Our target is kynurenine formamidase from Methanoplanus: MAVYDVTRKVCDRLMAYPGDPAAEIYSQTTDHCMVSEISMCSHSGTHIDAPRHYLPKGCSVDMIDPFRLIGPVVVVDSGVKCGEIAAECFLSELRNENCKRLLIKTGFSYEDKFREDYPYLSEGAARMIADAGLLSFGIDTPSVDPYGGSGENHRIILSENIPIIELLNLSDVKSGSYFMYALPLRLNGLDGSPARVILTDPEDELL

We start from this antibody Fv, with its heavy chain (HC) and light chain (LC) each numbered sequentially: VH: DVQLQESGPGLVKPSQSLSLTCTVTGYSITSIHRSNWIRQFPGNKLEWMGYINSGGNTNYNPSLKSRISITRDTSKNQFFLQLNSVTTEDTATYYCAIQIKLYPYWGQGTLVTVSA VL: DIVLTQSPTIMSVSPGEKVTLTCSASSSIDSSLLYWYQQKPGSSPKVWIYSASKRESGVPARFSGSGSGTSYSLTISSMEAEDAASYFCLQSLTYPRTFGGGTKLELK

In silico complex, binder last:
């Protein structure tokens, strides 16, 4: 039995999407304790996009039903290192009634710096994810959309009330079935949240 | 097993509203990803009319957007079509169809004739 | 709207003959979102081919689909009487979802 922490560390070297605020951490020590101020984008590091990220009337991150983010999940290693991820890569999983949550691993799991040619979903792949009605979808890249794109893949998926998990670290995870805990902060009314994401072996093996 | 049954008046007068019910058995409509209405005109042309999803959000064919409403009653496991201001060109066989994951399930269809 | 044009509109085919139906799109479609439906008289349409080339459960092996971009085809390697039906392509890349005008396949 294994526990996989698929969350990127929040530190001063945490990659930032160009134009987003960088993470800043200021620690202070008093007589008897240490306290830190943390300043970071709602979409820094491993994070969850709520529908509000692209949809002004969309569900906020504090209102996402936890059932979407906790439960059985399938991980698919796409093998893509750059460019489009086609729907064919995970079509069988999208057709499988038992696959309600899906995470896509790419070569980007092994990267700690932003690069413009990160893997991203084709529009057809985004549409297929939305058509499948997943409870949640996740990826190890900075975005489901190509760098410099219009955000169409976000709108396609989020319009179906499907939260998106981005910047996972799946480097130690093989394709297969797991149990996921993807836990955002309860940020009132916001568009997204940094999250701690844990994968365990399937539920019947946890104890 | 999942079954869909369309019901409603088979004859509607021009300028009135067409109202149809789809009754779903064997599956809860709160778990159905999309609940669709599709119509087939004389001459066999098919037109997707719109859907209501599991969250209650709708998506309509722009050609019908000012006239169409799709709603549901989760306690009765039913969803509904309303098409306003009908003309004889709205005469068609109307199907309800649900989508579970990527799998569509269709009803038998019901003919609605729009005639004075 | 993506317009799907099917040809021919009607086709009469002898038993055992190879059948090819075409579906042409007004703009490029991701093949994973191109479907074929079969409809027999008095029945609702049924998904026959999904993702342009994959047979739904229960579809005979004599059916195959192919194509990409704007050009797609459905092939029956050897016509059988039960294959007489109307066939429609459907795209679900963009909304509204749109169907082709259909091809009526008749047995000679």
């Amino acid at each position: 039995m294994a526990v996989y922490d698929v969350t990127r560390k929040v530190c001063d070297r945490l990659m930032a999407y160009p134009g987003d605020p960088a993470a800043e951490i200021y620690s202070q020590t008093t007589d008897h304790c240490m306290v830190s101020e943390i300043s970071m984008c709602s979409h820094s590091g491993t994070h969850i996009d709520a529908p509000r990220h692209y949809l002004p009337k969309g569900c906020s991150v504090d209102m996402i039903d936890p059932f979407r983010l906790i439960g059985p999940v399938v991980v698919v290693d796409s093998g893509v290192k750059c460019g489009e991820i086609a729907a064919e890569c995970f079509l069988s999983e999208l057709r499988n009634e038992n696959c309600k949550r899906l995470l896509i691993k790419t070569g980007f799991s092994y990267e700690d710096k932003f690069r413009e040619d990160y893997p991203y979903l084709s529009e057809g792949a985004a549409r297929m994810i939305a058509d499948a009605g997943l409870l949640s979808f996740g990826i190890d890249t900075p975005s489901v959309d190509p760098y410099g794109g219009s955000g169409e893949n976000h709108r396609i998926i989020l319009s179906e009330n499907i939260p998106i998990i981005e910047l996972l670290n799946l480097s130690d995870v093989k394709s297969g079935s797991y149990f996921m805990y993807a836990l955002p902060l309860r940020l009132n009314g916001l568009d997204g949240s940094p999250a701690r994401v844990i994968l365990t072996d399937p539920e019947d093996e946890l104890l | 097993d999942v079954q869909l049954q369309e019901s409603g008046p088979g004859l509607v007068k021009p300028s009135q509203s067409l109202s149809l019910t789809c009754t779903v058995t064997g599956y809860s409509i709160t778990s159905i990803h999309r609940s669709n209405w599709i119509r087939q005109f004389p001459g066999n042309k098919l037109e997707w009319m719109g859907y209501i999803n599991s969250g209650g959000n709708t998506n309509y064919n722009p050609s019908l957007k000012s006239r169409i409403s799709i709603t549901r009653d989760t306690s009765k496991n039913q969803f509904f079509l309303q098409l306003n201001s009908v003309t004889t060109e709205d005469t068609a066989t109307y199907y309800c169809a649900i989508q579970i994951k990527l799998y569509p399930y269709w009803g038998q269809g019901t003919l609605v004739t729009v005639s004075a | 709207d993506i317009v799907l044009t099917q040809s021919p509109t009607i086709m009469s085919v002898s038993p055992g003959e190879k059948v090819t139906l075409t579906c042409s799109a007004s703009s490029s479609i991701d093949s994973s979102l191109l479907y074929w439906y079969q409809q027999k008289p008095g029945s609702s349409p049924k998904v026959w081919i999904y993702s342009a080339s994959k047979r739904e459960s229960g579809v005979p092996a004599r059916f195959s689909g192919s194509g990409s971009g704007t050009s797609y085809s459905l092939t029956i390697s050897s016509m059988e009487a039960e294959d007489a039906a109307s066939y429609f392509c459907l795209q679900s890349l963009t909304y509204p979802r749109t169907f082709g005008g259909g091809t009526k396949l008749e047995l000679k």

Every structure and every effect on binding here is a computed prediction, not a measurement.

We begin with HC R to Q at position 34 and LC Y to L at position 35. The arginine forms salt bridges with target D131 and E160, while the tyrosine only grazes target M128. Predicted binding is essentially unchanged, so we keep the starting design. The glutamine hydrogen-bonds to D131, and the leucine makes no lasting contact. Either both changes matter little or they cancel.

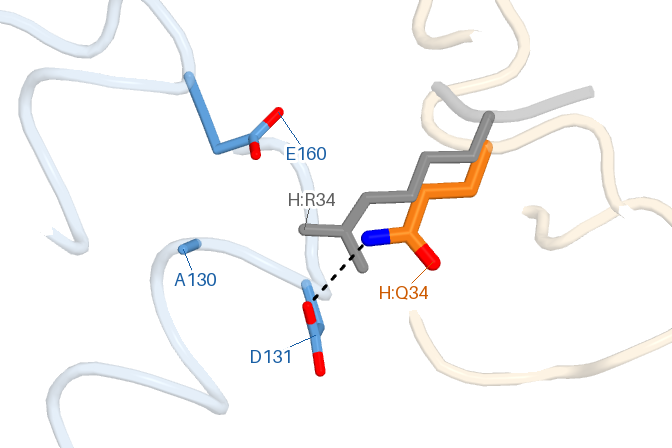
HC R34Q near target D131 and E160, with the old side chain gray, the new one orange and target residues blue. Here and below, any dashes link polar atoms that lie close in one sampled model; only those that persist from model to model count as bonds in the text.

Next comes HC L to Y at position 102, in CDR-H3. This leucine nestles against target L94, R95, M128, D131 and A132. The mutation is predicted to diminish binding sharply. Tyrosine keeps those neighbors and even hydrogen-bonds to the M128 backbone, but nearby binder residues lose contacts. Perhaps this largely greasy spot between helices has too little room for the ring.

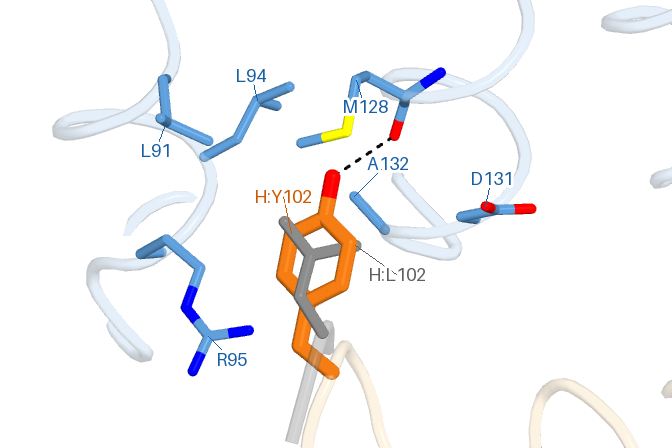
HC L102Y among target L94, R95, M128 and A132.

Round three pairs HC H to Y at position 33 with LC T to S at position 94. The histidine hydrogen-bonds to the backbone of target A130 and D131 and leans on G133 and E160; the threonine just brushes target E123 and R127. The pair is inferior by the score. Tyrosine retains only G133, and serine has no steady partner. The lost hydrogen bonds are the likelier cause, though neither mutation is tested alone.

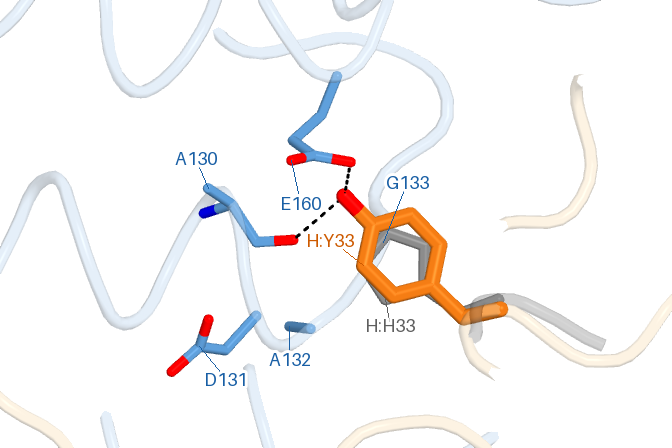
HC H33Y near target A130, D131, G133 and E160.

Now take HC N to I at position 57 and LC D to E at position 30. The asparagine has no stable contact. The aspartate rests on target G124, close to the like charge of target E88. Together they are predicted to boost binding, and this becomes our working design. The glutamate hydrogen-bonds to target S122 and the backbone of E123 and G124, and LC S31 gains a bond to E88. The isoleucine merely skims target S159. Extra reach plausibly lets the acid cap the start of a helix and escape repulsion, but the credit belongs to the pair.

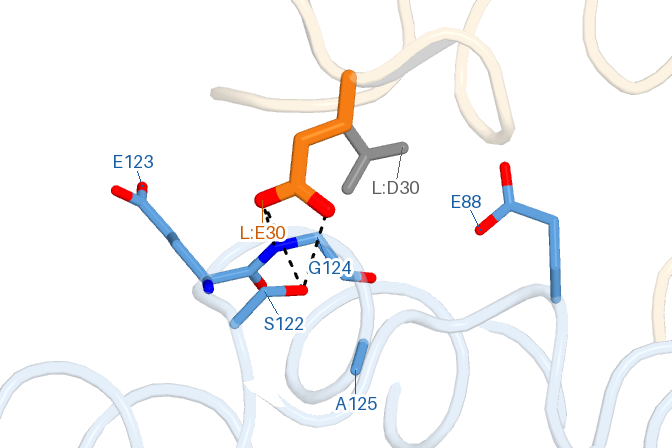
LC D30E beside target E88, S122, E123 and G124.

In round five we try LC Y to D at position 50 and LC K to R at position 54. Both originals lie against target L91, and the tyrosine also against R95. By the score it is a draw, and the working design stands. The aspartate forms a salt bridge with R95, but LC E56 loses its own, and the new arginine sits near R95's positive charge. Gains and losses seem to balance.

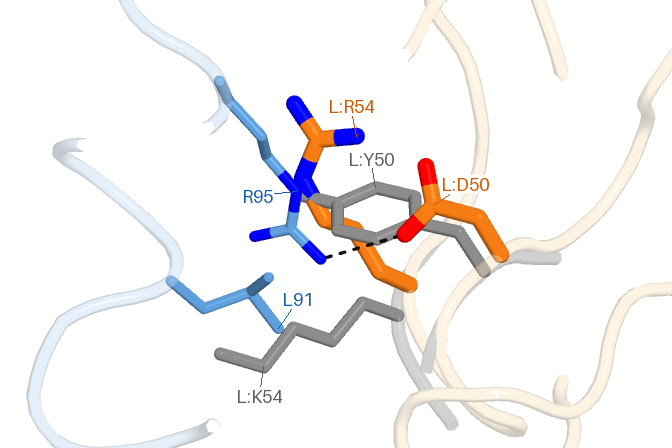
LC Y50D and K54R facing target L91 and R95.

Then we have LC Y to L at position 50, with LC R to F at position 97. The tyrosine covers target L91 and R95, and the arginine pairs with target D131. This design is far inferior by the score. No reliable bound arrangement emerges, so we have no contacts to read. Since position 50 has already tolerated a substitution, I suspect the lost salt bridge, without proof.

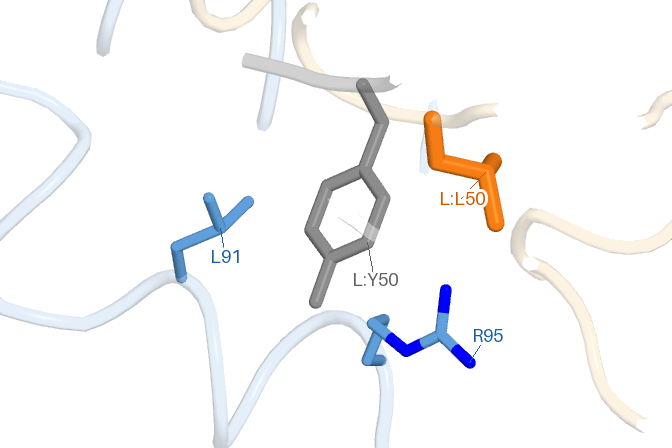
LC Y50L with target L91 and R95.

Round seven is a single mutation, LC L to D at position 93. The leucine's side chain lies on target E123, and its backbone hydrogen-bonds to target R127. We see a large predicted drop in binding. The backbone bond survives, but the packing goes, and putting an acid beside E123 probably adds repulsion.

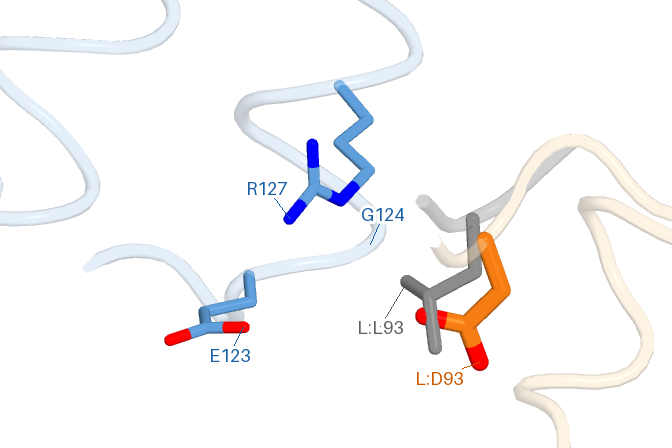
LC L93D near target E123 and R127.

The following round combines HC R to K at position 34, HC Q to H at position 99 and LC L to D at position 93. The arginine bridges target D131 and E160, the glutamine bonds to the D131 backbone, and the leucine meets target E123 and R127. The combination is predicted to diminish binding greatly. Lysine reaches only D131, histidine finds no steady partner, and aspartate hardly meets R127. The LC mutation alone could explain this, so we learn little about the others.

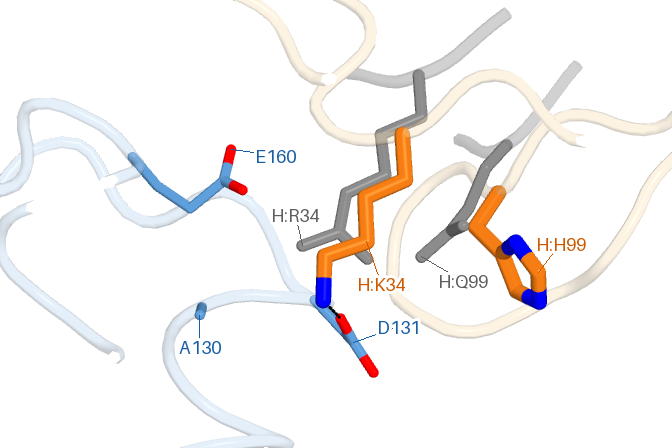
HC R34K and Q99H around target D131 and E160.

Consider now HC Y to E at position 103, where the ring rests against target R95. Predicted binding holds level, and we leave the tyrosine in place. Glutamate forms a salt bridge with R95, apparently a fair exchange for the packing.

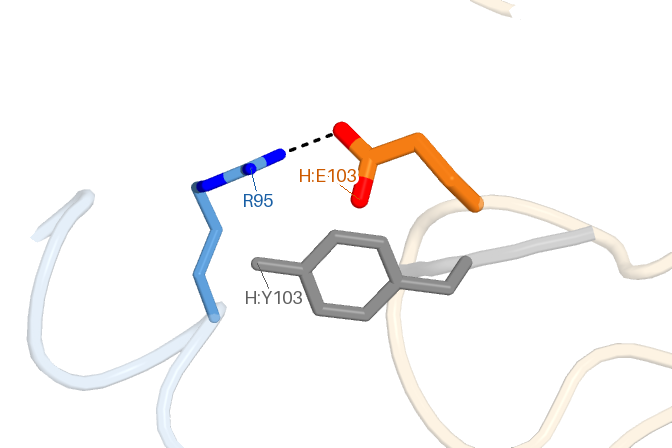
HC Y103E beside target R95.

Round ten changes LC E to D at position 30, LC L to Q at position 33 and LC S to A at position 92. The glutamate bonds around target S122 to G124, the leucine covers target G124, R127 and M128, and the serine lightly touches target R127 and D131. The result is inferior by the score. Aspartate loses the E123 bond and again sits near target E88. Glutamine bonds to the G124 backbone but gives up M128, while alanine changes little. Renewed repulsion and lost hydrophobic packing may both contribute.

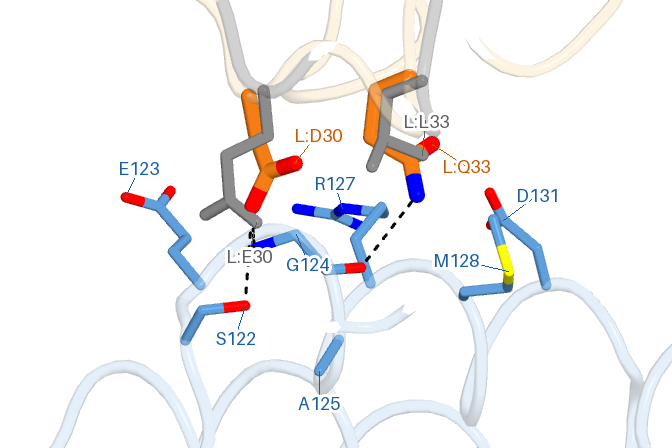
LC E30D and L33Q along target S122, G124, R127 and M128.

Here is HC R to Q at position 34 by itself, replacing the arginine that pairs with target D131 and E160. It is predicted to boost binding and joins the working design. Glutamine hydrogen-bonds to D131, and LC Y95 now does too. With LC R97 already supplying a countercharge, D131 may prefer a smaller, neutral partner here. In round one, the accompanying mutation or the different background may have masked the benefit.

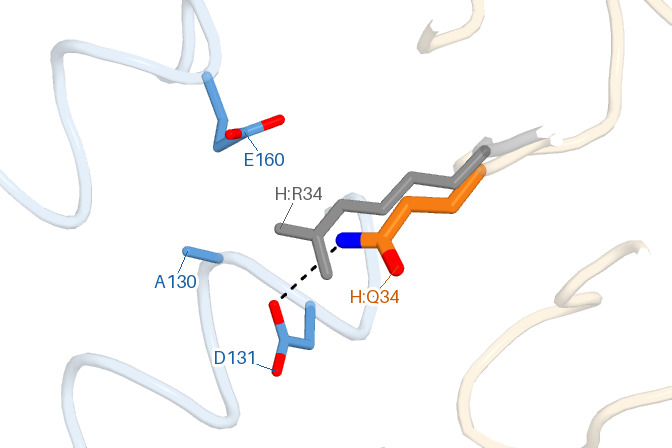
HC R34Q with target A130, D131 and E160.

We turn to HC Y to M at position 27, HC N to K at position 53 and LC S to A at position 32. The tyrosine grazes target E97, the asparagine hydrogen-bonds to target E160, and the serine sits against target E88. The score hardly moves, and none is kept. Methionine makes no lasting contact, and alanine stays on E88, adding a backbone bond. Lysine forms a salt bridge with E160, but HC Y51 loses its bond there, possibly offsetting the gain.

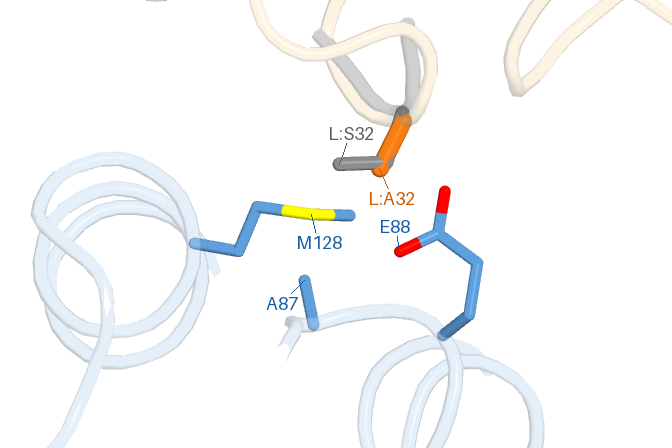
LC S32A near target A87, E88 and M128.

Round thirteen brings HC I to P at position 32, HC G to D at position 55 and LC S to A at position 92. Neither HC residue has a steady contact, while the serine now hydrogen-bonds to target D131. This set is superior by the score and becomes the working design. The aspartate forms a salt bridge with target R68 and a hydrogen bond with N161. Proline brushes target G133 and L135, and alanine gives up the serine's bond. Reaching a fresh charged partner is the likeliest benefit, though we cannot separate the mutations.

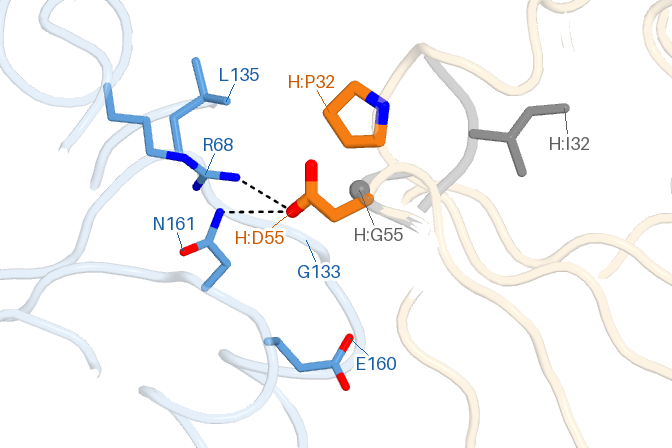
HC G55D and I32P near target R68, N161, G133 and L135.

Now we combine HC L to Y at position 102 with LC L to V at position 33. The HC leucine sits among target L94, R95, M128, D131 and A132, and the LC leucine on target G124 and M128. The pair is far inferior by the score and is dropped. Tyrosine again bonds to the M128 backbone, but HC Q99 loses its bond to D131, and valine keeps only M128. As in round two, crowding by the ring is plausible, leaving valine's share unknown.

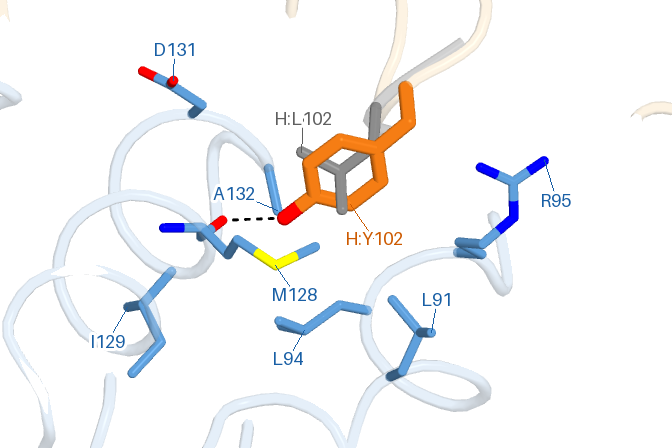
HC L102Y against target L94, R95, M128 and A132.

The best design, then, comes from round thirteen, with HC P32, Q34, D55 and I57 and LC E30 and A92. It is far superior to the start by the score, with a confidently modelled interface: VH: DVQLQESGPGLVKPSQSLSLTCTVTGYSITSPHQSNWIRQFPGNKLEWMGYINSDGITNYNPSLKSRISITRDTSKNQFFLQLNSVTTEDTATYYCAIQIKLYPYWGQGTLVTVSA VL: DIVLTQSPTIMSVSPGEKVTLTCSASSSIESSLLYWYQQKPGSSPKVWIYSASKRESGVPARFSGSGSGTSYSLTISSMEAEDAASYFCLQALTYPRTFGGGTKLELK

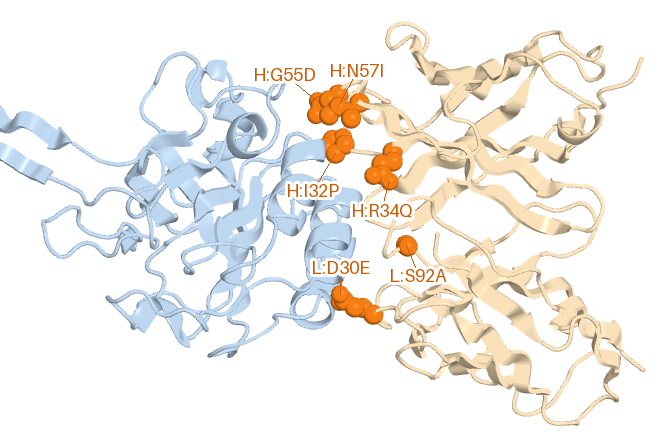
The final complex, with the target pale blue, the binder pale orange and changed side chains as orange spheres.

So what does this target want? The predictions favor a compact hydrophobic side chain, HC L102, against target L94, M128 and A132, with leucines at LC 33 and 93 along the helix bearing E123 to M128. Around target D131, they favor the positive charge of LC R97 among neutral hydrogen-bond donors: HC Q34, HC Q99 and LC Y95. Target E160 takes hydrogen bonds from HC Y51 and N53, while HC K101 holds the backbone at target L94 and C99. The best design also places a long acid at LC 30 by target S122, and an acid at HC 55 by target R68.

The predictions argue most clearly against tyrosine at HC 102 and aspartate at LC 93. More tentatively, they discourage tyrosine at HC 33, glutamine at LC 33, aspartate at LC 30 and removing the charge at LC 97. New salt bridges to target R95 or E160 bring no predicted gain in these rounds, so always ask what a new contact displaces.